Researcher: The target is the UmuC domain of Clostridioides difficile DNA polymerase IV: IIHIDMDAFYASIEQRDNKKLKGRPVIVGGNPQSRGVVATCSYEARKFGIHSAMPSAVAYNRCPYAVFVRPRFDVYKSVSEKIRDIFYRYTDLVEPLSLDEAYLDVTKNKKNIDSSIEIAKQIKKDIFREVGLTSSAGVSYNKFLAKIASDLRKPNGLTVITEENAQDFLDKLPVNKFFGVG

The starting minibinder is: GLLAELERVVSNFPISAAEIERIFELYQALRKTGVSQDDLENIESYGLAFEKANEAEQRRLLARLRGFIREIRQ

This is the structural model for those sequences.
């Protein structure tokens, strides 16, 4: 199982599509003078304590010169579809979780590549080359561990959790939590 | 109507990926009504924010969005 998660997806698309935004604090969200919220923000904006789910008005107060970009869902959906098309070159077993993340089962793959790690590397490279965006990947034997792995080395990371090293993570968790995970 | 359906969807907790997609669908349908462009963009911002929100963030977002929808419905 591979989990793919895009890095700062909406903000990275806006910075890709308008080079004048590169290096600037960019906030993708609703109107700061109204009820809007921050959907995502660039790494530059994070330096001012701005994060997703924050009211846009609060974000404006923290960085008044940040560039507020109104959401372009149709663009984000279009980019997401291109990324999913890349996934389908490697496998038919794609489970999208959101516009910017998915699980891929590559046990049987269309490229005759025996290594799930190599497939993850190729997917990250294809996304960067064809879409212009970075992504983070986790590789493991199940979805739960694959998603944990992808979160460990953001941005532009690749992390592998194997059956051999997964026990170290499991030894740190209370046994009853596995019964509740389902 | 559409605003009542939207309020019902955002009353769920935790909000699922399918429910986030439903918010975007309702947003598109609302564009064909008298709801202002500014209100529509604000609704869209919540849908986008939910995709990465943890439980605490979802609770705050849901409460804020429900209040906003009620203001629009008046």
């Amino acid at each position: 199982i591979i989990h793919i998660d895009m890095d700062a997806f909406y903000a990275s698309i806006e910075q890709r599509d308008n080079k004048k935004l590169k290096g600037r604090p960019v906030i993708v969200g609703g109107n700061p003078q109204s009820r809007g919220v921050v959907a995502t923000c660039s790494y530059e904006a994070r330096k001012f304590g701005i994060h997703s789910a924050m009211p846009s008005a609060v974000a404006y107060n923290r960085c008044p010169y940040a560039v507020f970009v109104r959401p372009r869902f149709d663009v984000y959906k279009s980019v997401s579809e291109k990324i999913r098309d890349i996934f389908y070159r490697y496998t038919d077993l794609v489970e999208p979780l959101s516009l910017d993340e998915a699980y891929l089962d590559v046990t049987k793959n269309k490229k005759n590549i025996d290594s799930s790690i190599e497939i993850a590397k190729q997917i990250k490279k294809d996304i960067f080359r064809e879409v212009g965006l970075t992504s983070s990947a986790g590789v493991s034997y199940n979805k739960f561990l694959a998603k944990i792995a992808s979160d460990l080395r953001k941005p532009n990371g690749l992390t592998v959790i194997t059956e051999e090293n997964a026990q170290d993570f499991l030894d740190k968790l209370p046994v009853n939590k596995f019964f509740g995970v389902g | 109507g559409l605003l009542a359906e939207l309020e019902r969807v955002v009353s769920n907790f935790p909000i699922s990926a399918a429910e986030i997609e439903r918010i975007f669908e309702l947003y598109q349908a609302l564009r064909k009504t008298g709801v202002s462009q500014d209100d529509l963009e604000n609704i869209e911002s919540y849908g986008l924010a939910f995709e990465k929100a943890n439980e605490a963030e979802q609770r705050r977002l849901l409460a804020r969005l429900r209040g906003f929808i009620r203001e629009i419905r008046q």

Where do they meet?

Modeller: Binder helix 3 runs from the target loop around Arg35, past a hydrophobic patch including Tyr10, Pro71 and Phe73, to the acidic Asp5, Asp100 and Glu101. Helices 2 and 4 flank it. Every structure and effect described here is predicted, and none is measured.

Researcher: The first round mutates binder helix 3 with Glu44→Trp + Glu51→Tyr. What happens?

Modeller: The pair comes out about level with the start, which remains our template. Trp44 keeps contact with target Phe73 but loses the hydrogen bond to its backbone and the packing against Pro71. Tyr51 leaves target Ser98 and only grazes Tyr10, so larger rings bring no evident gain.

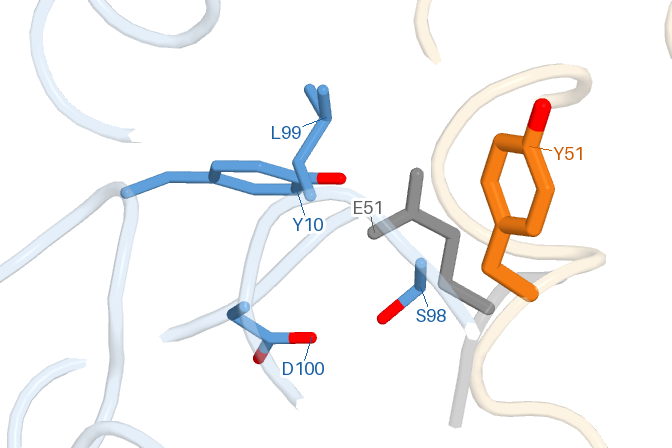
Glu51→Tyr is shown with the old side chain gray, the new one orange, and target Tyr10, Ser98, Leu99 and Asp100 blue. The close-ups each come from a single predicted structure, whose polar contacts are dashed; the description keeps to bonds found in a majority of the models.

Researcher: And Phe24→Met, in helix 2?

Modeller: The prediction is essentially unchanged. The ring rests against target Phe73, whereas methionine finds no lasting partner, suggesting that this contact is dispensable.

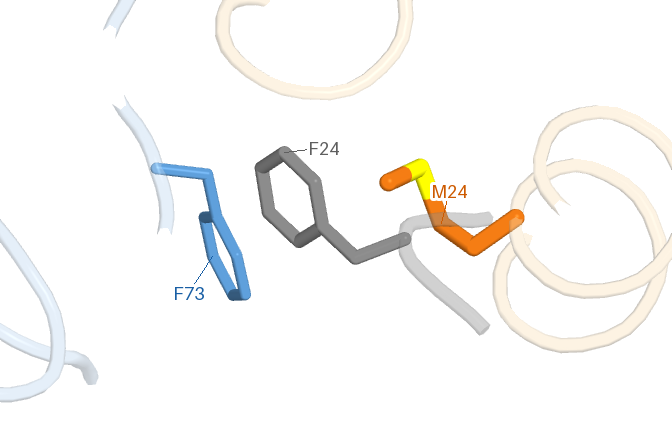
Phe24→Met is shown beside target Phe73.

Researcher: What about Tyr46→Gln, in helix 3?

Modeller: It underperforms in silico. Tyrosine hydrogen-bonds to the backbone of target Arg35 and lies against Val37. With glutamine the binder cannot be placed reliably, so losing the ring's reach and packing is only a plausible explanation.

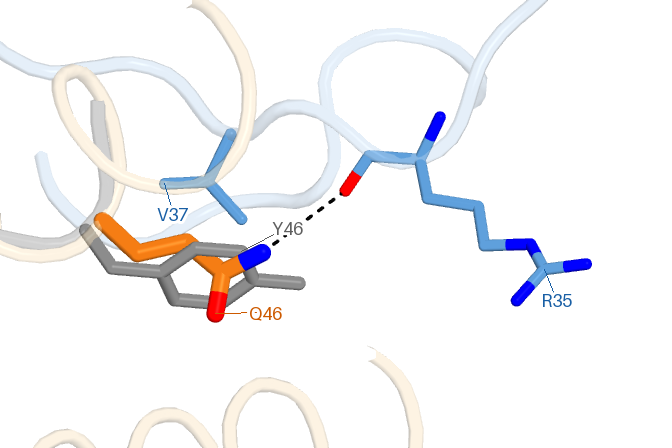
Tyr46→Gln appears with target Arg35 and Val37.

Researcher: How does Glu71→Asn fare in helix 4?

Modeller: It is computed to be roughly neutral. The shorter, uncharged amide gives up a salt bridge and scarcely reaches target Arg35. That charge pair may add little, as often happens where water competes.

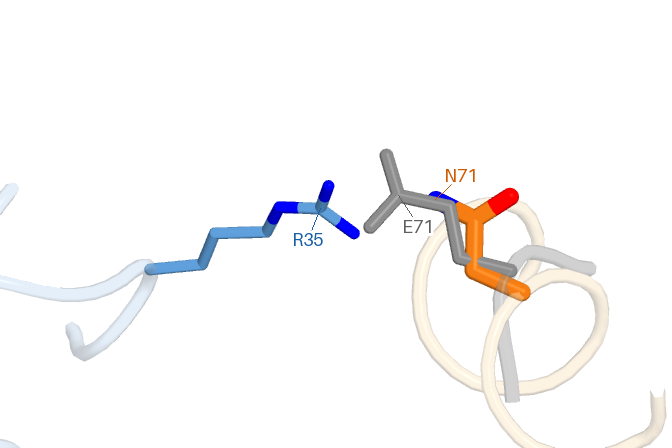
Glu71→Asn is drawn with target Arg35.

Researcher: And Glu57→Gln, on the same helix?

Modeller: It about matches the template in the prediction. These similarly shaped side chains both sit against target Ala53, a contact that apparently needs no charge.

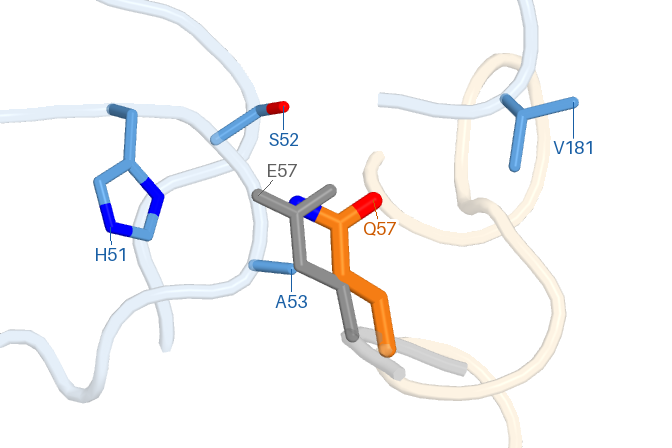
Glu57→Gln is shown near target His51, Ser52 and Ala53.

Researcher: What does Glu44→Asp do?

Modeller: It gives a poorer predicted binder. Glutamate lies along target Pro71 and Phe73 and hydrogen-bonds to the latter's backbone. The variant's placement is too uncertain to read contacts from, but aspartate, a methylene shorter, may offer this patch too little nonpolar surface.

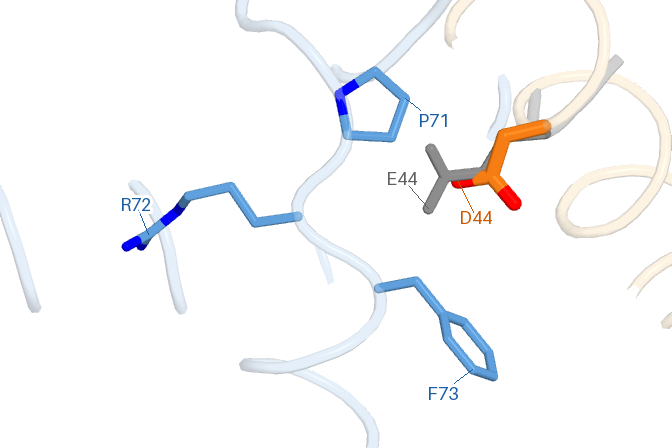
Glu44→Asp appears with target Pro71, Arg72 and Phe73.

Researcher: How about Phe24→Ile?

Modeller: There is no appreciable change in silico. Isoleucine keeps the contact with target Phe73. Since methionine is also tolerated, binder position 24 does not seem to need an aromatic ring.

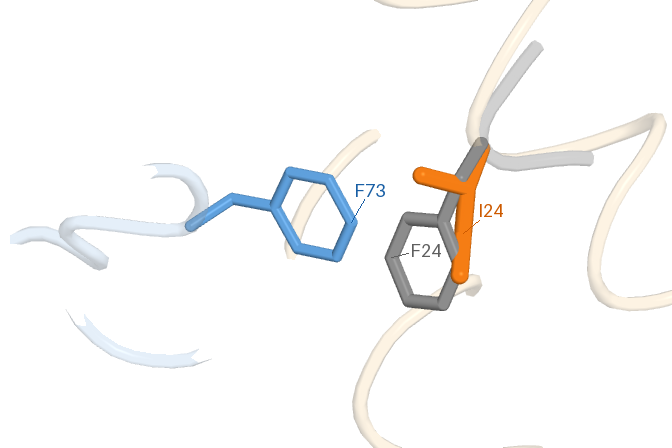
Phe24→Ile is drawn beside target Phe73.

Researcher: And Leu48→Tyr, in helix 3?

Modeller: That is computed to be unfavorable. Leucine nestles among target Tyr10, Ala39, Pro71, Phe73 and Tyr76. No dependable arrangement emerges for tyrosine, whose bulk and hydroxyl may fit this hydrophobic pocket badly. The start is still the template.

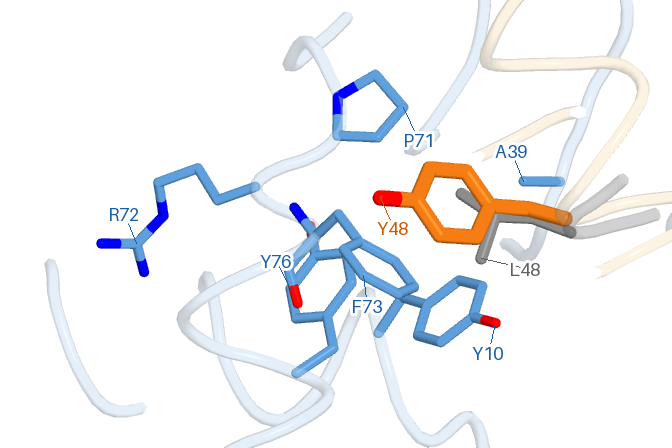
Leu48→Tyr is shown among target Tyr10, Ala39, Pro71, Phe73 and Tyr76.

Researcher: What comes of Phe68→Ile, in helix 4?

Modeller: It comes out ahead in the prediction and becomes the template. Both residues lean on target Arg35. Binder Tyr46 gains contact with target Gly36, while binder Asn42 loses its hydrogen bond to the backbone of target Asn31. The smaller side chain may let the loop settle better, though the contacts do not establish that.

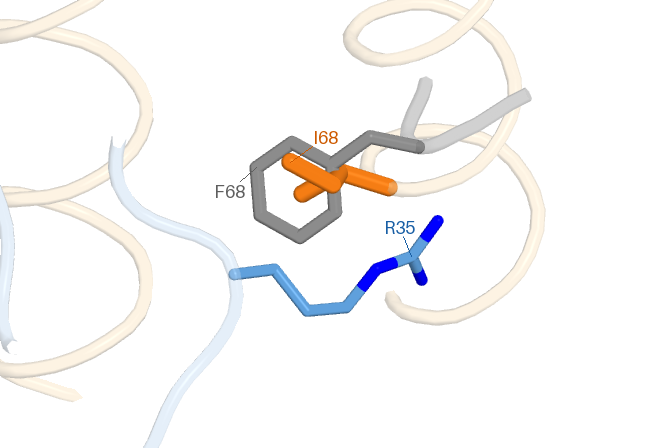
Phe68→Ile appears beside target Arg35.

Researcher: On that template, what about Tyr46→Ile?

Modeller: This variant falls behind in the prediction. Isoleucine still meets target Val37 but loses Gly36 and the hydrogen bond to the Arg35 backbone. Together with glutamine's result, this suggests the loop favors a long aromatic side chain with a polar tip.

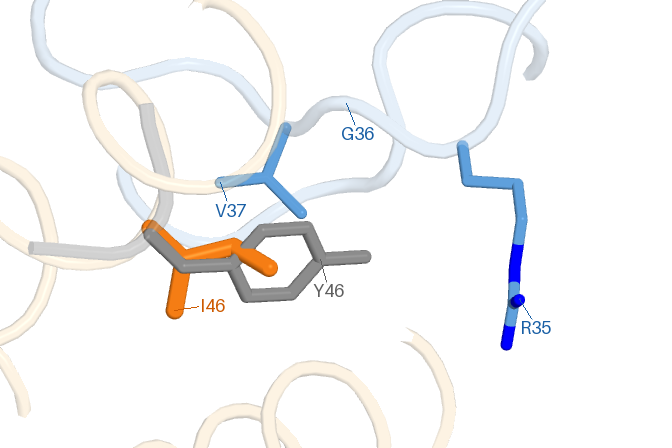
Tyr46→Ile is drawn with target Arg35, Gly36 and Val37.

Researcher: And Glu41→Asp, in helix 3?

Modeller: It outperforms the template in silico and is carried forward. Aspartate keeps the packing and salt bridge with target Arg70, which binder Gln37 now also touches. Binder Ser45 leaves target Val37 to hydrogen-bond with the Gly30 backbone, and binder Asn42 loses its bond to target Gly36. The shorter acid may seat the helix better while preserving the charge pair.

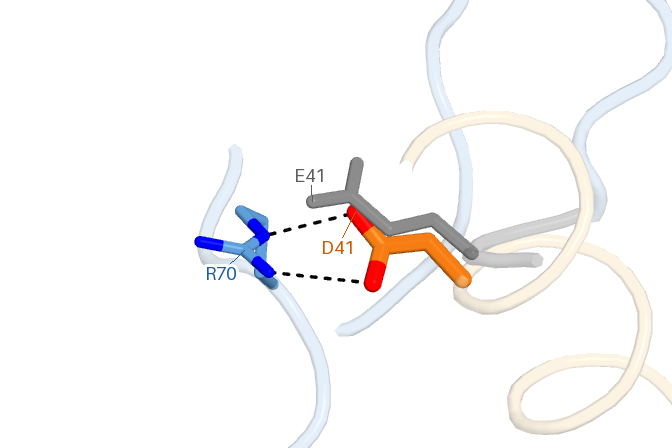
Glu41→Asp is shown with target Arg70.

Researcher: How does the round with Leu48→Phe go?

Modeller: The result is a poorer predicted binder. The ring picks up target Phe73 but loses Ala39, and its backbone no longer hydrogen-bonds to target Tyr10. Binder Phe24, Gln37 and Glu44 also lose packing, despite gains elsewhere. As with tyrosine, a rigid ring probably fits less well than leucine.

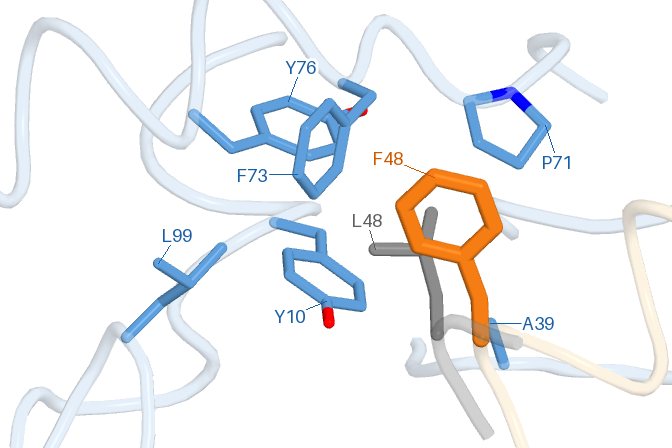
Leu48→Phe appears among target Tyr10, Ala39, Pro71, Phe73 and Tyr76.

Researcher: What about Ala49→Met + Lys52→His, both in helix 3?

Modeller: Together they are computed to be about neutral, so the template stays. Methionine settles against target Val37, Ala39, Ser52 and Ala53, where alanine hardly reaches the surface. Histidine trades lysine's salt bridges with target Asp5, Asp100 and Glu101 for a hydrogen bond to Asp100. Added packing may offset lost charge pairing, but neither mutation is seen alone.

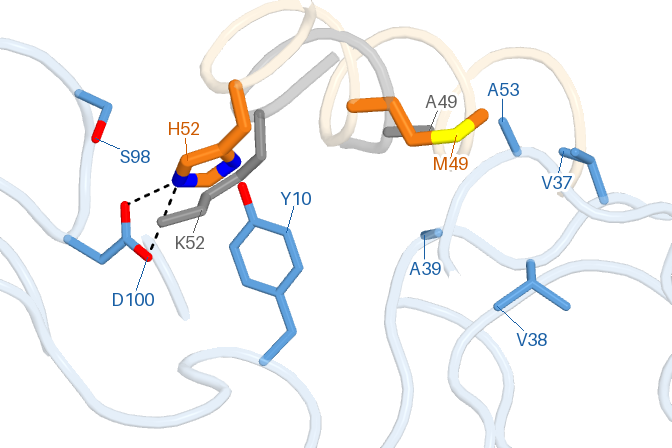
Ala49→Met + Lys52→His is shown with target residues including Val37, Ala39, Ala53 and Asp100.

Researcher: And Gln28→Lys + Asp38→His, in helices 2 and 3?

Modeller: The combination underperforms in silico. Gln28 brushes target Phe73 and Asp74, while lysine holds no stable contact. His38 lies against target Asn31 and Ser34, keeping aspartate's hydrogen bond to Ser34 but not to Asn31. That loss could matter, though either mutation might be responsible.

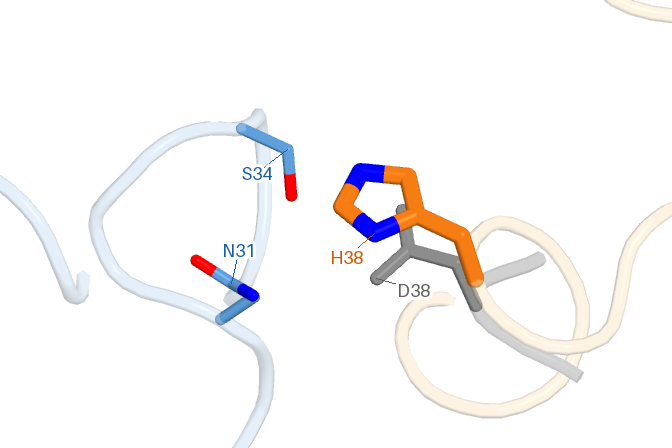
Asp38→His is drawn with target Asn31 and Ser34.

Researcher: What does Ala17→Arg + Glu44→Ile do, on those same helices?

Modeller: It makes a better predicted binder and becomes the template. Where alanine has no lasting contact, Arg17 reaches target Leu97 and Ser98 and hydrogen-bonds to the Leu97 backbone. Ile44 gives up glutamate's hydrogen bond but covers target Pro71 and Phe73 with a nonpolar side chain. Binder Tyr27 and Gln28 also close onto target Phe73, and binder Glu51 hydrogen-bonds to target Tyr10. The credit cannot be divided between the mutations.

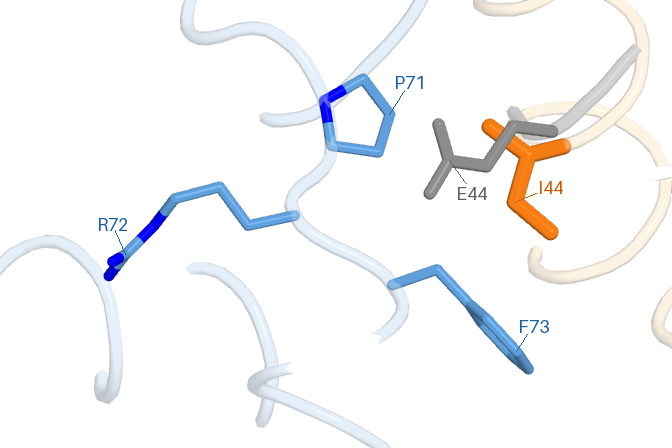
Glu44→Ile appears with target Pro71, Arg72 and Phe73.

Researcher: And Ile44→Asp from there?

Modeller: It comes out behind in the prediction. Aspartate still touches target Pro71 and Phe73 and restores the backbone hydrogen bond, but binder Tyr27 and Leu48 both lose target Phe73. A short, charged side chain seems to disturb this hydrophobic cluster more than the bond can repay.

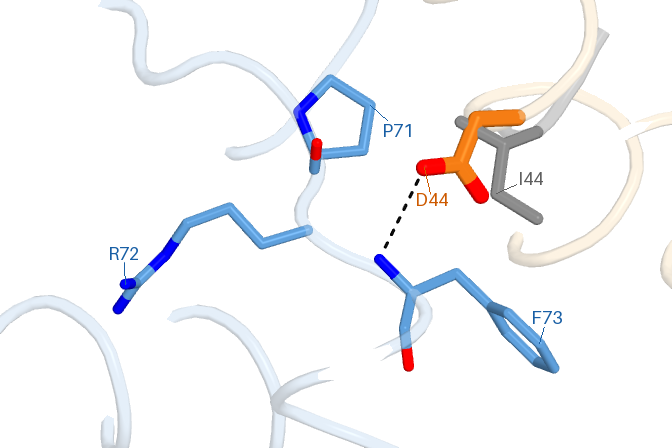
Ile44→Asp is shown beside target Pro71, Arg72 and Phe73.

Researcher: Which design is best overall?

Modeller: The one carrying Ala17→Arg + Glu41→Asp + Glu44→Ile + Phe68→Ile, which far outperforms the start in silico and has a confidently modelled interface: GLLAELERVVSNFPISRAEIERIFELYQALRKTGVSQDDLDNIISYGLAFEKANEAEQRRLLARLRGIIREIRQ

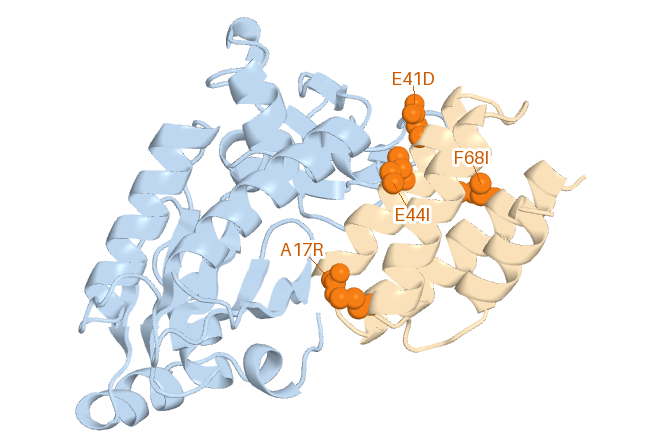
The whole final complex has the target in pale blue, the binder in pale orange, and side chains that differ from the start as orange spheres.

Researcher: What does this target want from a binder?

Modeller: The predictions favor an interface centered on helix 3: leucine at 48 in the target's hydrophobic pocket, tyrosine at 46 against its Arg35 loop, and aspartate rather than glutamate at 41, facing its Arg70. They also favor isoleucine over phenylalanine at 68 and, as a pair, arginine at 17 reaching the target's Leu97 backbone with nonpolar isoleucine at 44.

Binder positions 24, 57 and 71 tolerate the substitutions tried. Binder Lys52 complements the target's acidic cluster, though its separate contribution is unresolved. The predictions disfavor phenylalanine or tyrosine at 48, glutamine or isoleucine at 46, aspartate at 44, and lysine at 28 combined with histidine at 38.